# Fitting a minibinder to the helical face of a histidine kinase

The surface this binder covers belongs to a histidine kinase from Micrococcaceae and is built mostly from helices. It offers patches of leucine, valine, phenylalanine and methionine, interspersed with small polar side chains and bordered by aspartates and arginines.

The target sequence, which may be one domain of the protein: MTPEEGYALPLLDKAVLERLRSDLDDDEGVWQVFIQDFIANLPHRIQKVRLTFTTGDTSGSLDAILSLKTSSQMVGAERLAGLALDLERALRAVRDASAGTALPRLAAEHLRAIKQCADQTTNLLRALLQERTGGY

The starting design, a 91-residue minibinder: MSKELKRLLKFPKLRRFYYLFFNKWRKIKKELERSGLSEEKILRIFYDLLESKRIFINDLREDFKRDGIDDEEIDEFIKYSGEGMYRKFFV

Structure prediction before any mutation:
Amino acid sequence: MTPEEGYALPLLDKAVLERLRSDLDDDEGVWQVFIQDFIANLPHRIQKVRLTFTTGDTSGSLDAILSLKTSSQMVGAERLAGLALDLERALRAVRDASAGTALPRLAAEHLRAIKQCADQTTNLLRALLQERTGGY
Amino acid sequence: MSKELKRLLKFPKLRRFYYLFFNKWRKIKKELERSGLSEEKILRIFYDLLESKRIFINDLREDFKRDGIDDEEIDEFIKYSGEGMYRKFFV
């Protein structure tokens, strides 16, 4: 079964977020820290993807992209997880002999969309956190 | 059930964190195994995800201390919530 036609997943899966909240018995402190942690680490995770791909480090690139994908999956950031999966698949197709040229090319092809999606995802998550914490 | 797990179940926020994190991890781990990743890479991903949650555990430190749990027990739990818990529950 292929992803949705149009090749864009939703930025956030609200059902995943509601299930997360329900699994925590609506403990706002645990829920908020879980999401805040994702937001706080996201720039570092994207920077590690950029650095490992641009230096041609195949093993480090796989670790970095899997970390981005799995952390996104944990919070229901489905579009970001899907974009990370696309880059993961492209990386796995690269032959070792061509890594020094192929990995920087993959970064150039994928990272702008990933960074834009990460920014959009961060904005949505921050709005959700503020909705839960900033309501007098 | 291990001694460490029984301690987790006594503290509601840790219990909820445990359910949340490991429920999500189990599904992710199965997908990573199907994709052919080595156990070493899967363990690295696990520790990367859990490392980011150490801030969460430290944020709960004052709650634990109000419940009468000393700093040494909290530090021991942080230790077991990392490598020890992975080896006991998911390896």

All structures and outcomes here come from computation, not from laboratory measurement. The binder meets the target with its helices 2 and 3 and the loop between them. Every replacement is in the binder, and each trial is made from and compared with the working design, meaning the best so far. That is initially the starting design.

## Around target Thr70 and Met74

Does p.Leu32Ser/p.Leu49Gln give better affinity than the working design has? No, predicted affinity is far poorer. Binder Leu32 in helix 2 rests on target Thr70, while Leu49 in helix 3 covers target Thr70, Ser71 and Met74. With both made polar, the binder has no reliable placement. Losing nonpolar cover over this patch is a likely cause, though the two effects cannot be separated.

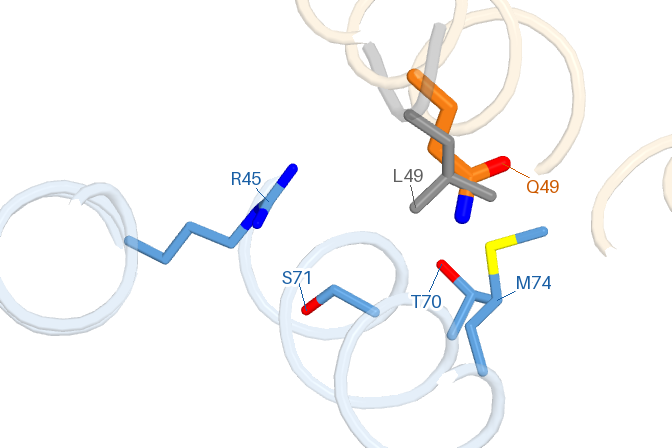
The p.Leu49Gln variant is overlaid on the working design, with the old side chain gray, the new one orange, and target Arg45, Thr70, Ser71 and Met74 blue. Throughout, dashed lines are the polar contacts of just the one model drawn; the description keeps to bonds found in a majority of the models.

Is p.Lys24Gly/p.Leu49Phe/p.Lys53Asn better, worse or a tie? Much worse, by prediction, with no dependable model of the complex. Binder Lys24 and Leu49 both touch target Met74, and Lys53 in helix 3 lies on target Phe34 while pairing with target Asp37. Phenylalanine keeps position 49 nonpolar, but asparagine gives up a salt bridge, and glycine removes a side chain and may loosen helix 2.

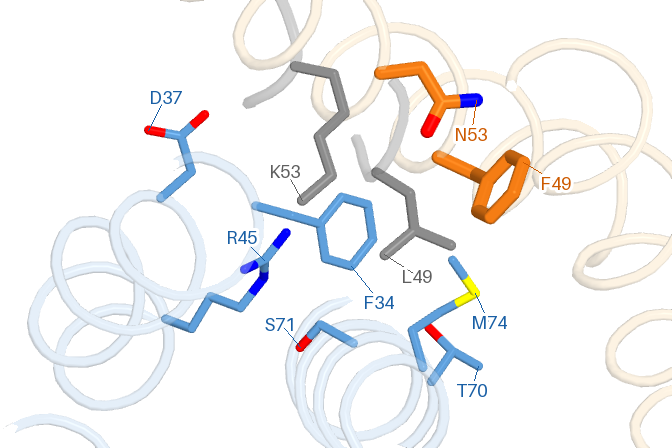
The p.Leu49Phe/p.Lys53Asn replacements appear with target Phe34, Asp37, Arg45, Thr70, Ser71 and Met74.

True or false: p.Lys24Ala/p.Glu31Ser/p.Phe56Asn would favor binding? False; it is predicted to disfavor binding strongly. In the working design, Lys24 leans on target Met74, Glu31 only grazes target Gln73, and Phe56 in helix 3 covers target Val30 and Val33. The variant cannot be placed with confidence. A small amide is a poor partner for valines, so the lost ring is a plausible contributor, alongside the shortened side chain at 24.

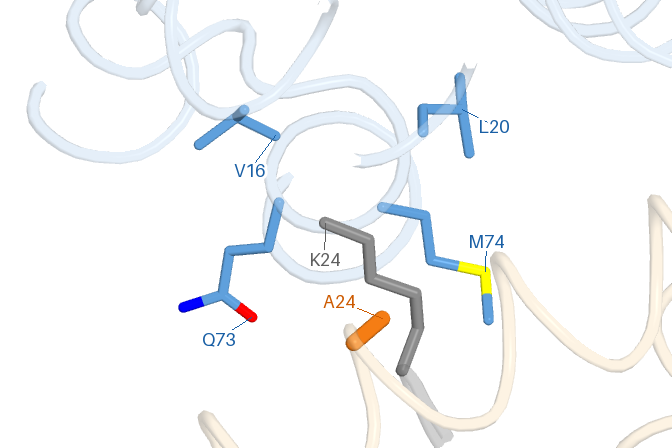
The overlaid p.Lys24Ala replacement is shown with target Val16, Leu20, Gln73 and Met74.

## The charged borders

How does p.Arg16Ser/p.Phe46Leu fare against the target? It is predicted to fare far worse. Binder Arg16 in helix 2 lies against target Leu24 and hydrogen-bonds to its backbone, whereas Phe46 in helix 3 has no lasting contact with the target. No clear binding arrangement emerges for the variant. Phe46 might support the binder's own fold, but the contacts do not settle which replacement matters.

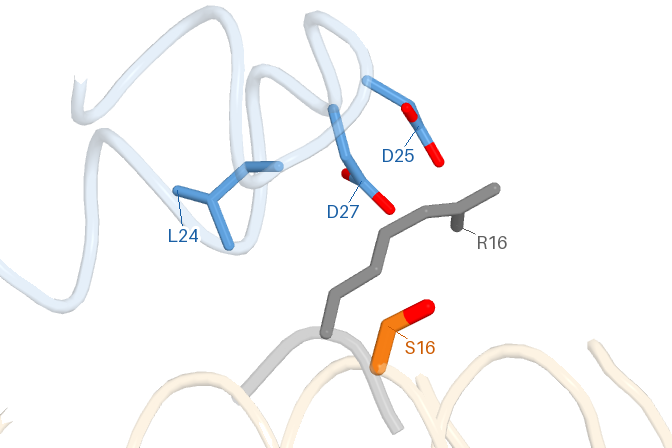
An overlay shows p.Arg16Ser beside target Leu24, Asp25 and Asp27.

What does p.Lys13Arg/p.Arg44Ile/p.Ser52Arg do to the interaction? It greatly loosens the predicted interaction, leaving the binder's position uncertain. Binder Lys13 in helix 2 touches target Val30. In helix 3, Arg44 forms a salt bridge with target Asp63, and Ser52 hydrogen-bonds to target Asp37. Isoleucine cannot keep that bridge, and an arginine at 52, though complementary to the aspartate, may be repelled by nearby target Arg45.

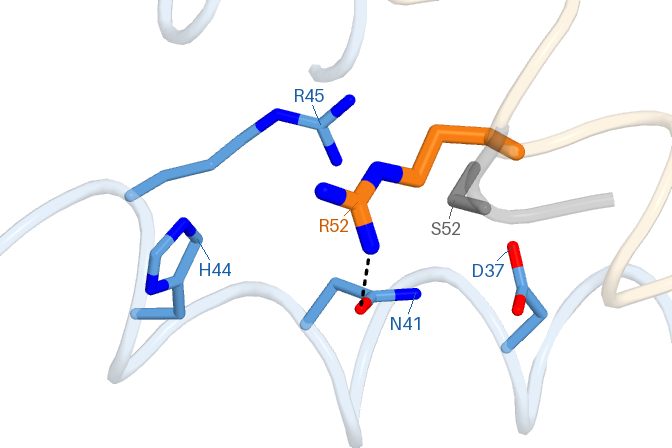
The p.Ser52Arg replacement appears among target Asp37, Asn41, His44 and Arg45.

Could p.Arg16Val/p.Trp25Ile give a tighter hold? No, the modelled hold is far looser, and no trustworthy complex results. Valine cannot make the hydrogen bond from binder Arg16 to the backbone of target Leu24. Binder Trp25 only brushes target Met74, so little direct contact is at stake there. Both new residues branch close to the backbone, which may make helix 2 less stable.

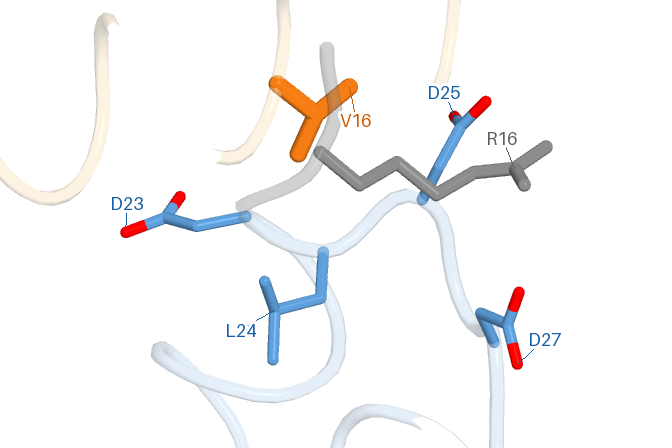
The p.Arg16Val replacement is drawn with target Asp23, Leu24, Asp25 and Asp27.

Does p.Lys41Val/p.Ser52Phe give better affinity? Yes, predicted affinity is better. In helix 3, position 52 exchanges a hydrogen bond to target Asp37 for a ring lying against target Asp37 and Asn41. Val41 gives up lysine's salt bridge and only skims target Asp63 and Leu66, while binder Leu37 gains contact with target Arg92. The added buried surface probably outweighs the lost polar bonds, although neither replacement is tested alone. Both enter the working design.

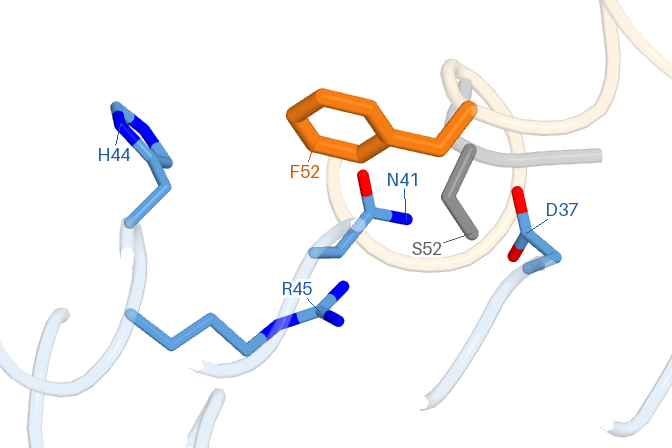
The p.Ser52Phe replacement is shown with target Asp37, Asn41, His44 and Arg45.

Which describes p.Ile28Val/p.Leu37Pro/p.Phe52Arg: better, worse or tie? Worse, by a wide predicted margin. Binder Ile28 in helix 2 meets target Thr70 and Met74, loop residue Leu37 meets target Leu66 and Arg92, and Phe52 meets target Asp37 and Asn41. The variant has no settled placement. It trims one nonpolar side chain, constrains the loop and again brings positive charge near target Arg45, any of which could hurt.

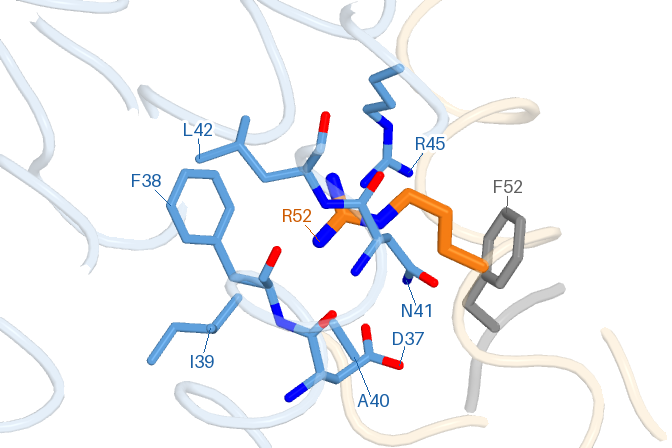
An overlay shows p.Phe52Arg with target Asp37, Phe38, Asn41 and Arg45, among others.

Is it true that p.Arg16Ser/p.Ile28Met/p.Asp48Arg would favor binding? No; it is expected to disfavor binding heavily, and the modelled complex is unreliable. In the working design, Arg16 now pairs with target Asp25 and Asp27, and Ile28 sits on target Thr70 and Met74. Asp48 in helix 3 bridges to target Arg45 and hydrogen-bonds to target Ser67. Reversing its charge would turn attraction into repulsion, a plausible but unproven cause.

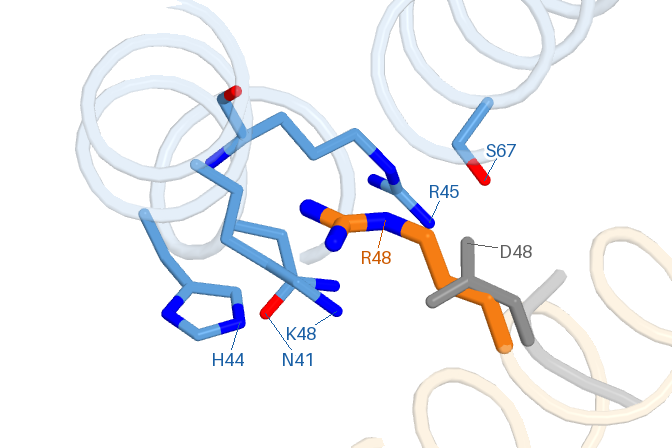
The overlaid p.Asp48Arg replacement appears with target Asn41, His44, Arg45, Lys48 and Ser67.

## The nonpolar patches and the binder's loop

How does p.Arg16Ser/p.Phe17Ile/p.Leu49Trp fare beside the working design? It fares far better in the prediction. Binder Trp49 keeps contact with target Thr70 and Met74 and adds a hydrogen bond to that threonine. An indole, with its broad face and NH donor, seems well matched to this partly polar patch.

Binder Ser16 still touches target Leu24 but loses the salt bridges to target Asp25 and Asp27. Ile17 in helix 2 keeps target Val30 and releases target Phe34, which binder Phe21 takes up. Binder Phe21 and Ile28 leave target Met74, whose backbone gains a hydrogen bond from binder Lys24, and Val41 reaches target Leu62. The credit belongs to the set, and all three replacements are carried forward. The earlier setbacks containing p.Arg16Ser therefore do not show that serine is unacceptable there.

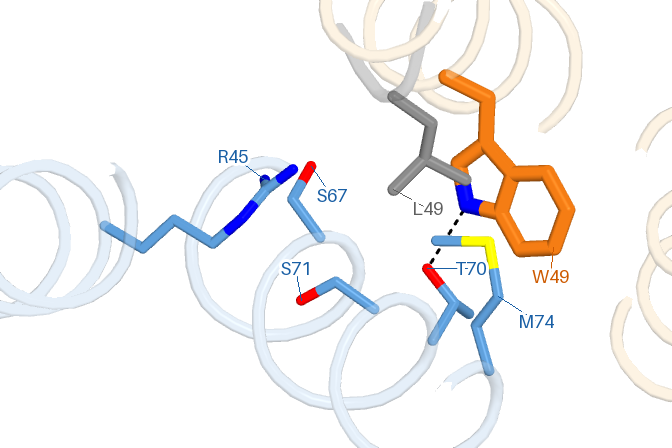
The p.Leu49Trp replacement is drawn with target Arg45, Ser67, Thr70, Ser71 and Met74.

What does p.Leu37Lys/p.Ile45Thr/p.Phe56Arg do to the interaction? It loosens the computed interaction severely. Binder Leu37 lies against target Leu62, Leu66 and Arg92, Ile45 in helix 3 against target Asp63 and Leu66, and Phe56 against target Val30, Val33 and Phe34. The variant finds no convincing fit, probably because charged or polar groups are costly to bury against these mostly oily surfaces.

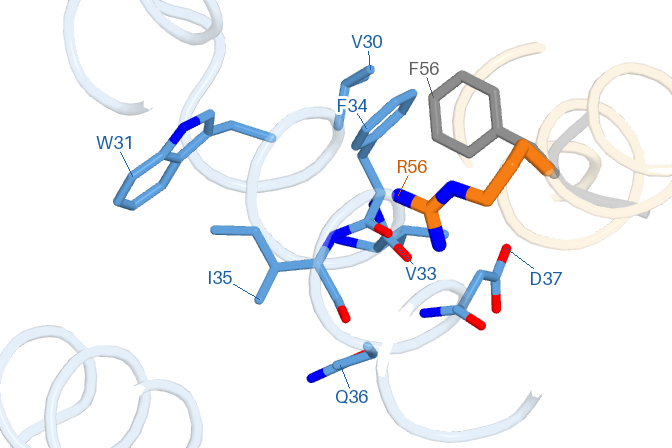
An overlay shows p.Phe56Arg with target residues including Val30, Val33, Phe34 and Asp37.

Could p.Phe56Leu/p.Asp59Leu/p.Leu60Ile tighten the hold? No, the predicted hold is much looser. Along helix 3, Leu56 keeps target Val33 and Phe34 but loses target Val30, and Ile60 retains both valines. Leu59 touches target Val33 and Asp37, removing a close approach of two negative charges. Elsewhere, binder Ser16 gains a hydrogen bond to target Asp25, but Lys13 leaves target Val30, Ile28 leaves target Gln73, and Lys24 loses its hydrogen bond to target Met74. The local changes look too mild to explain the drop; the losses along helix 2 may reflect a shift of the whole binder.

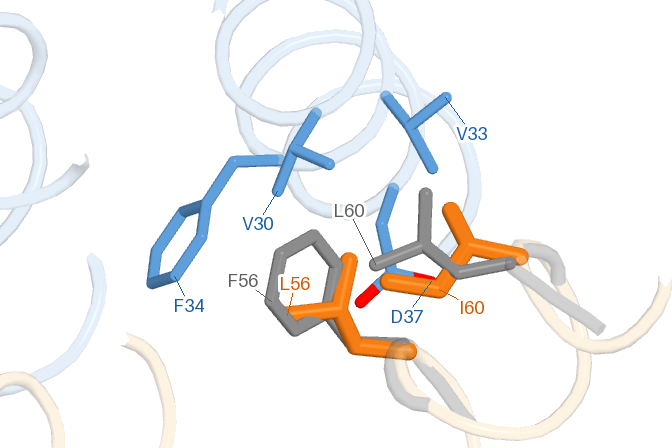
The p.Phe56Leu/p.Leu60Ile replacements appear with target Val30, Val33, Phe34 and Asp37.

Does p.Leu37Gln/p.Phe56Leu improve affinity? No, predicted affinity is about equal, so the working design stays. Binder Gln37 keeps target Leu66 and trades its other contacts for a hydrogen bond to target Glu88, while binder Leu32 also reaches target Leu66. Binder Leu56 and Lys13 again miss target Val30. Leucine is thus tolerable at 56 in this setting, which points to positions 59 and 60, or the combination, in the previous trial.

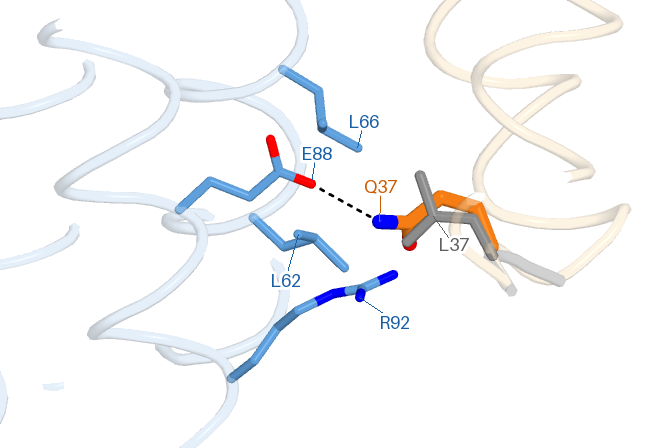
The p.Leu37Gln replacement is shown with target Leu62, Leu66, Glu88 and Arg92.

Is p.Lys24Arg/p.Ile45Leu/p.Phe52Met better, worse or a tie? A predicted tie, and it is not adopted. Binder Arg24 stays on target Met74 and swaps the backbone hydrogen bond for a salt bridge with target Asp23. Leu45 meets target Leu66 and Ser67. Met52 merely grazes target Arg45 and Ser71, whereas Phe52 in the working design covers target Phe34, Asp37 and Phe38. Binder Asp48 also loses its salt bridge. Gains and losses apparently cancel.

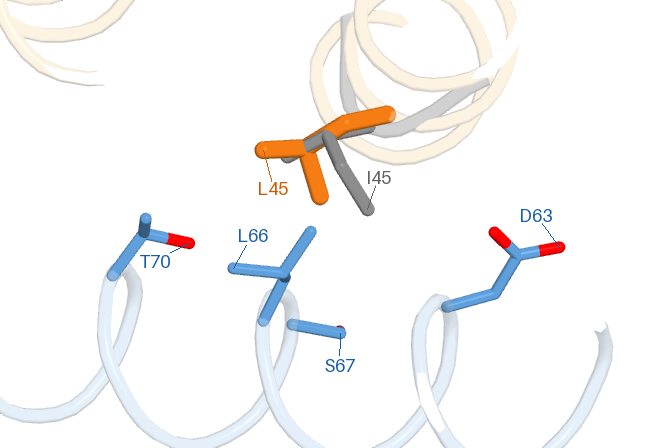
The p.Ile45Leu replacement appears beside target Asp63, Leu66, Ser67 and Thr70.

## Helix 2 and its neighbours on helix 3

True or false: p.Pro12Gln/p.Ile28Leu/p.Glu31Asp would favor binding? False; predicted binding suffers greatly, with no reliable arrangement of the two proteins. Binder Pro12 and Glu31 only skim target Asp25 and Gln73, respectively, while Ile28 rests on target Thr70 and Gln73. Side-chain shape at 28 may matter, but the contacts do not explain so large a loss from these helix 2 changes.

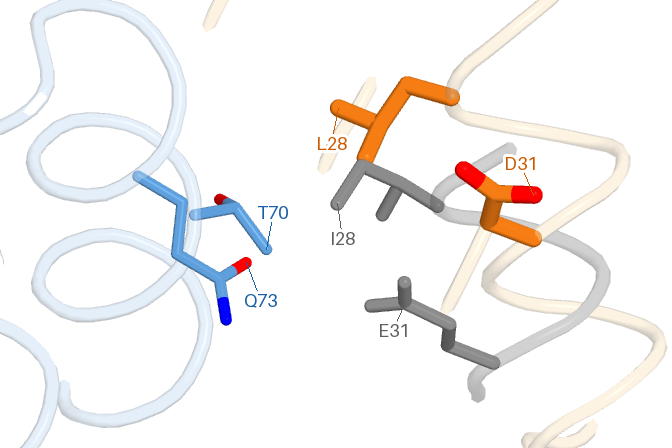
The p.Ile28Leu/p.Glu31Asp replacements are drawn with target Thr70 and Gln73.

How does p.Ile17Tyr/p.Arg44Lys/p.Asp48Gln fare? Far worse in the model, which cannot place it securely. Binder Ile17 touches target Val30, Arg44 bonds to target Ser59 and Asp63, and Asp48 to target Arg45 and Ser67. Lysine keeps the charge but lacks arginine's spread of hydrogen-bond donors, and glutamine cannot form a salt bridge. This polar network may weaken, and tyrosine also brings a hydroxyl toward a nonpolar patch.

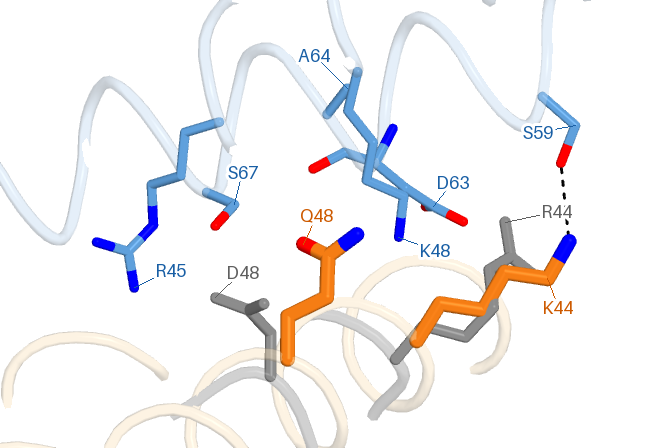
The p.Arg44Lys/p.Asp48Gln replacements appear with target Arg45, Lys48, Ser59, Asp63, Ala64 and Ser67.

What does p.Leu20Val/p.Ser35Asp do to the interaction? Nothing notable; the predicted interaction holds, and the working design is unchanged. In helix 2, binder Val20 keeps target Leu20 and Leu24, losing target Phe34 and gaining target Asp23. Binder Asp35 comes close to the like-charged target Glu88 but retains the hydrogen bond to target Arg92, presumably because that bond uses the binder's backbone.

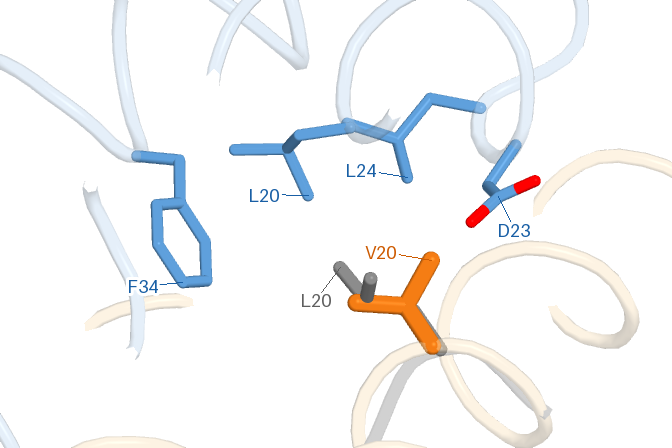
The p.Leu20Val replacement is shown with target Leu20, Asp23, Leu24 and Phe34.

Could p.Ser16Tyr/p.Asp59Met give a tighter hold? No, a looser hold is predicted. Binder Tyr16 spreads from target Leu24 onto target Asp25 and Asp27, hydrogen-bonding to the latter, and Met59 lies against target Val33, Gln36 and Asp37. However, binder Lys24 loses target Met74 altogether, and Ile28 trades target Gln73 for that methionine. Larger side chains at the edge may gain local contacts at the expense of the central fit.

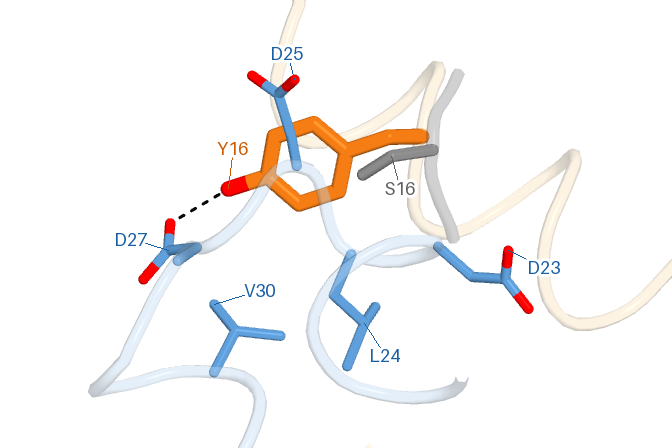
The p.Ser16Tyr replacement appears with target Asp23, Leu24, Asp25, Asp27 and Val30.

Does p.Lys13Ile/p.Ile28Ser/p.Trp49Asn give better affinity? No, computed affinity is far poorer, and the binding arrangement is uncertain. Binder Lys13 pairs with target Asp27 and touches target Val30, Ile28 meets target Thr70 and Gln73, and Trp49 covers target Thr70 and Met74. Besides removing a charge, the variant puts small polar residues around that threonine. Asparagine can donate a hydrogen bond but probably cannot stand in for the indole's surface.

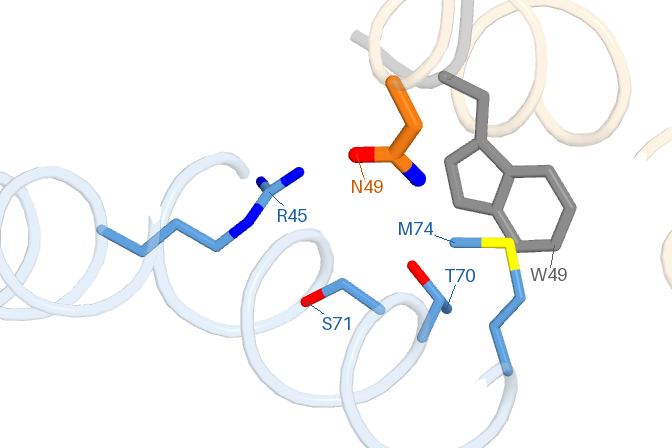
An overlay shows p.Trp49Asn with target Arg45, Thr70, Ser71 and Met74.

## The whole interface

The best design overall carries p.Arg16Ser/p.Phe17Ile/p.Lys41Val/p.Leu49Trp/p.Ser52Phe. It is predicted to bind far better than the starting design, and its interface is modelled with confidence.

Its sequence: MSKELKRLLKFPKLRSIYYLFFNKWRKIKKELERSGLSEEVILRIFYDWLEFKRIFINDLREDFKRDGIDDEEIDEFIKYSGEGMYRKFFV

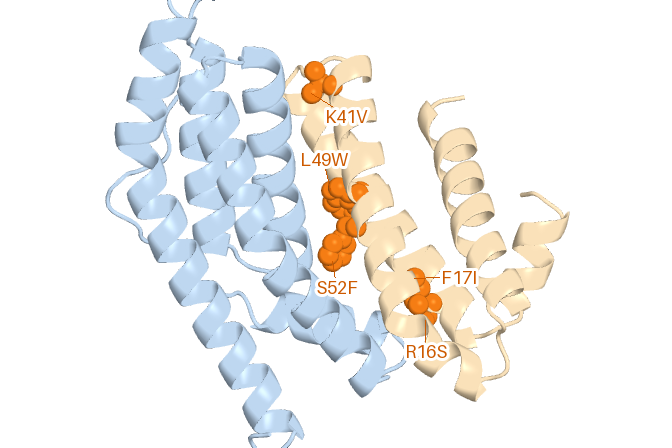
The final complex shows the target in pale blue and the binder in pale orange, with side chains that differ from the start as orange spheres.

The predictions favor large aromatic side chains along binder helix 3: tryptophan at 49 over target Thr70 and Met74, and phenylalanine at 52 over target Phe34, Asp37 and Phe38. They also favor nonpolar residues at binder positions 17, 20, 21, 56 and 60, covering the patch around target Leu24, Val30, Val33 and Phe34, and at 41 and 45, facing target Leu62 and Leu66. Isoleucine is the safest choice at 28, since every variant that changes it does far worse, though always with other replacements.

Around these contacts, the favored design keeps binder Arg44 opposite target Asp63, Asp48 opposite target Arg45, Lys13 opposite target Asp27, and a long basic side chain at 24 beside target Met74. In the combinations tried, the predictions tolerate binder Val20, Arg24, Asp35, Gln37, Leu45, Met52 and Leu56.

They disfavor combinations that put glutamine or asparagine at 49, arginine at 52, or a polar or charged residue at 56, as well as those that shrink 24 or remove the negative charge at 48. Both variants with a nonpolar residue at 59 also lose ground, so relieving an apparent charge conflict is no guarantee of better predicted binding.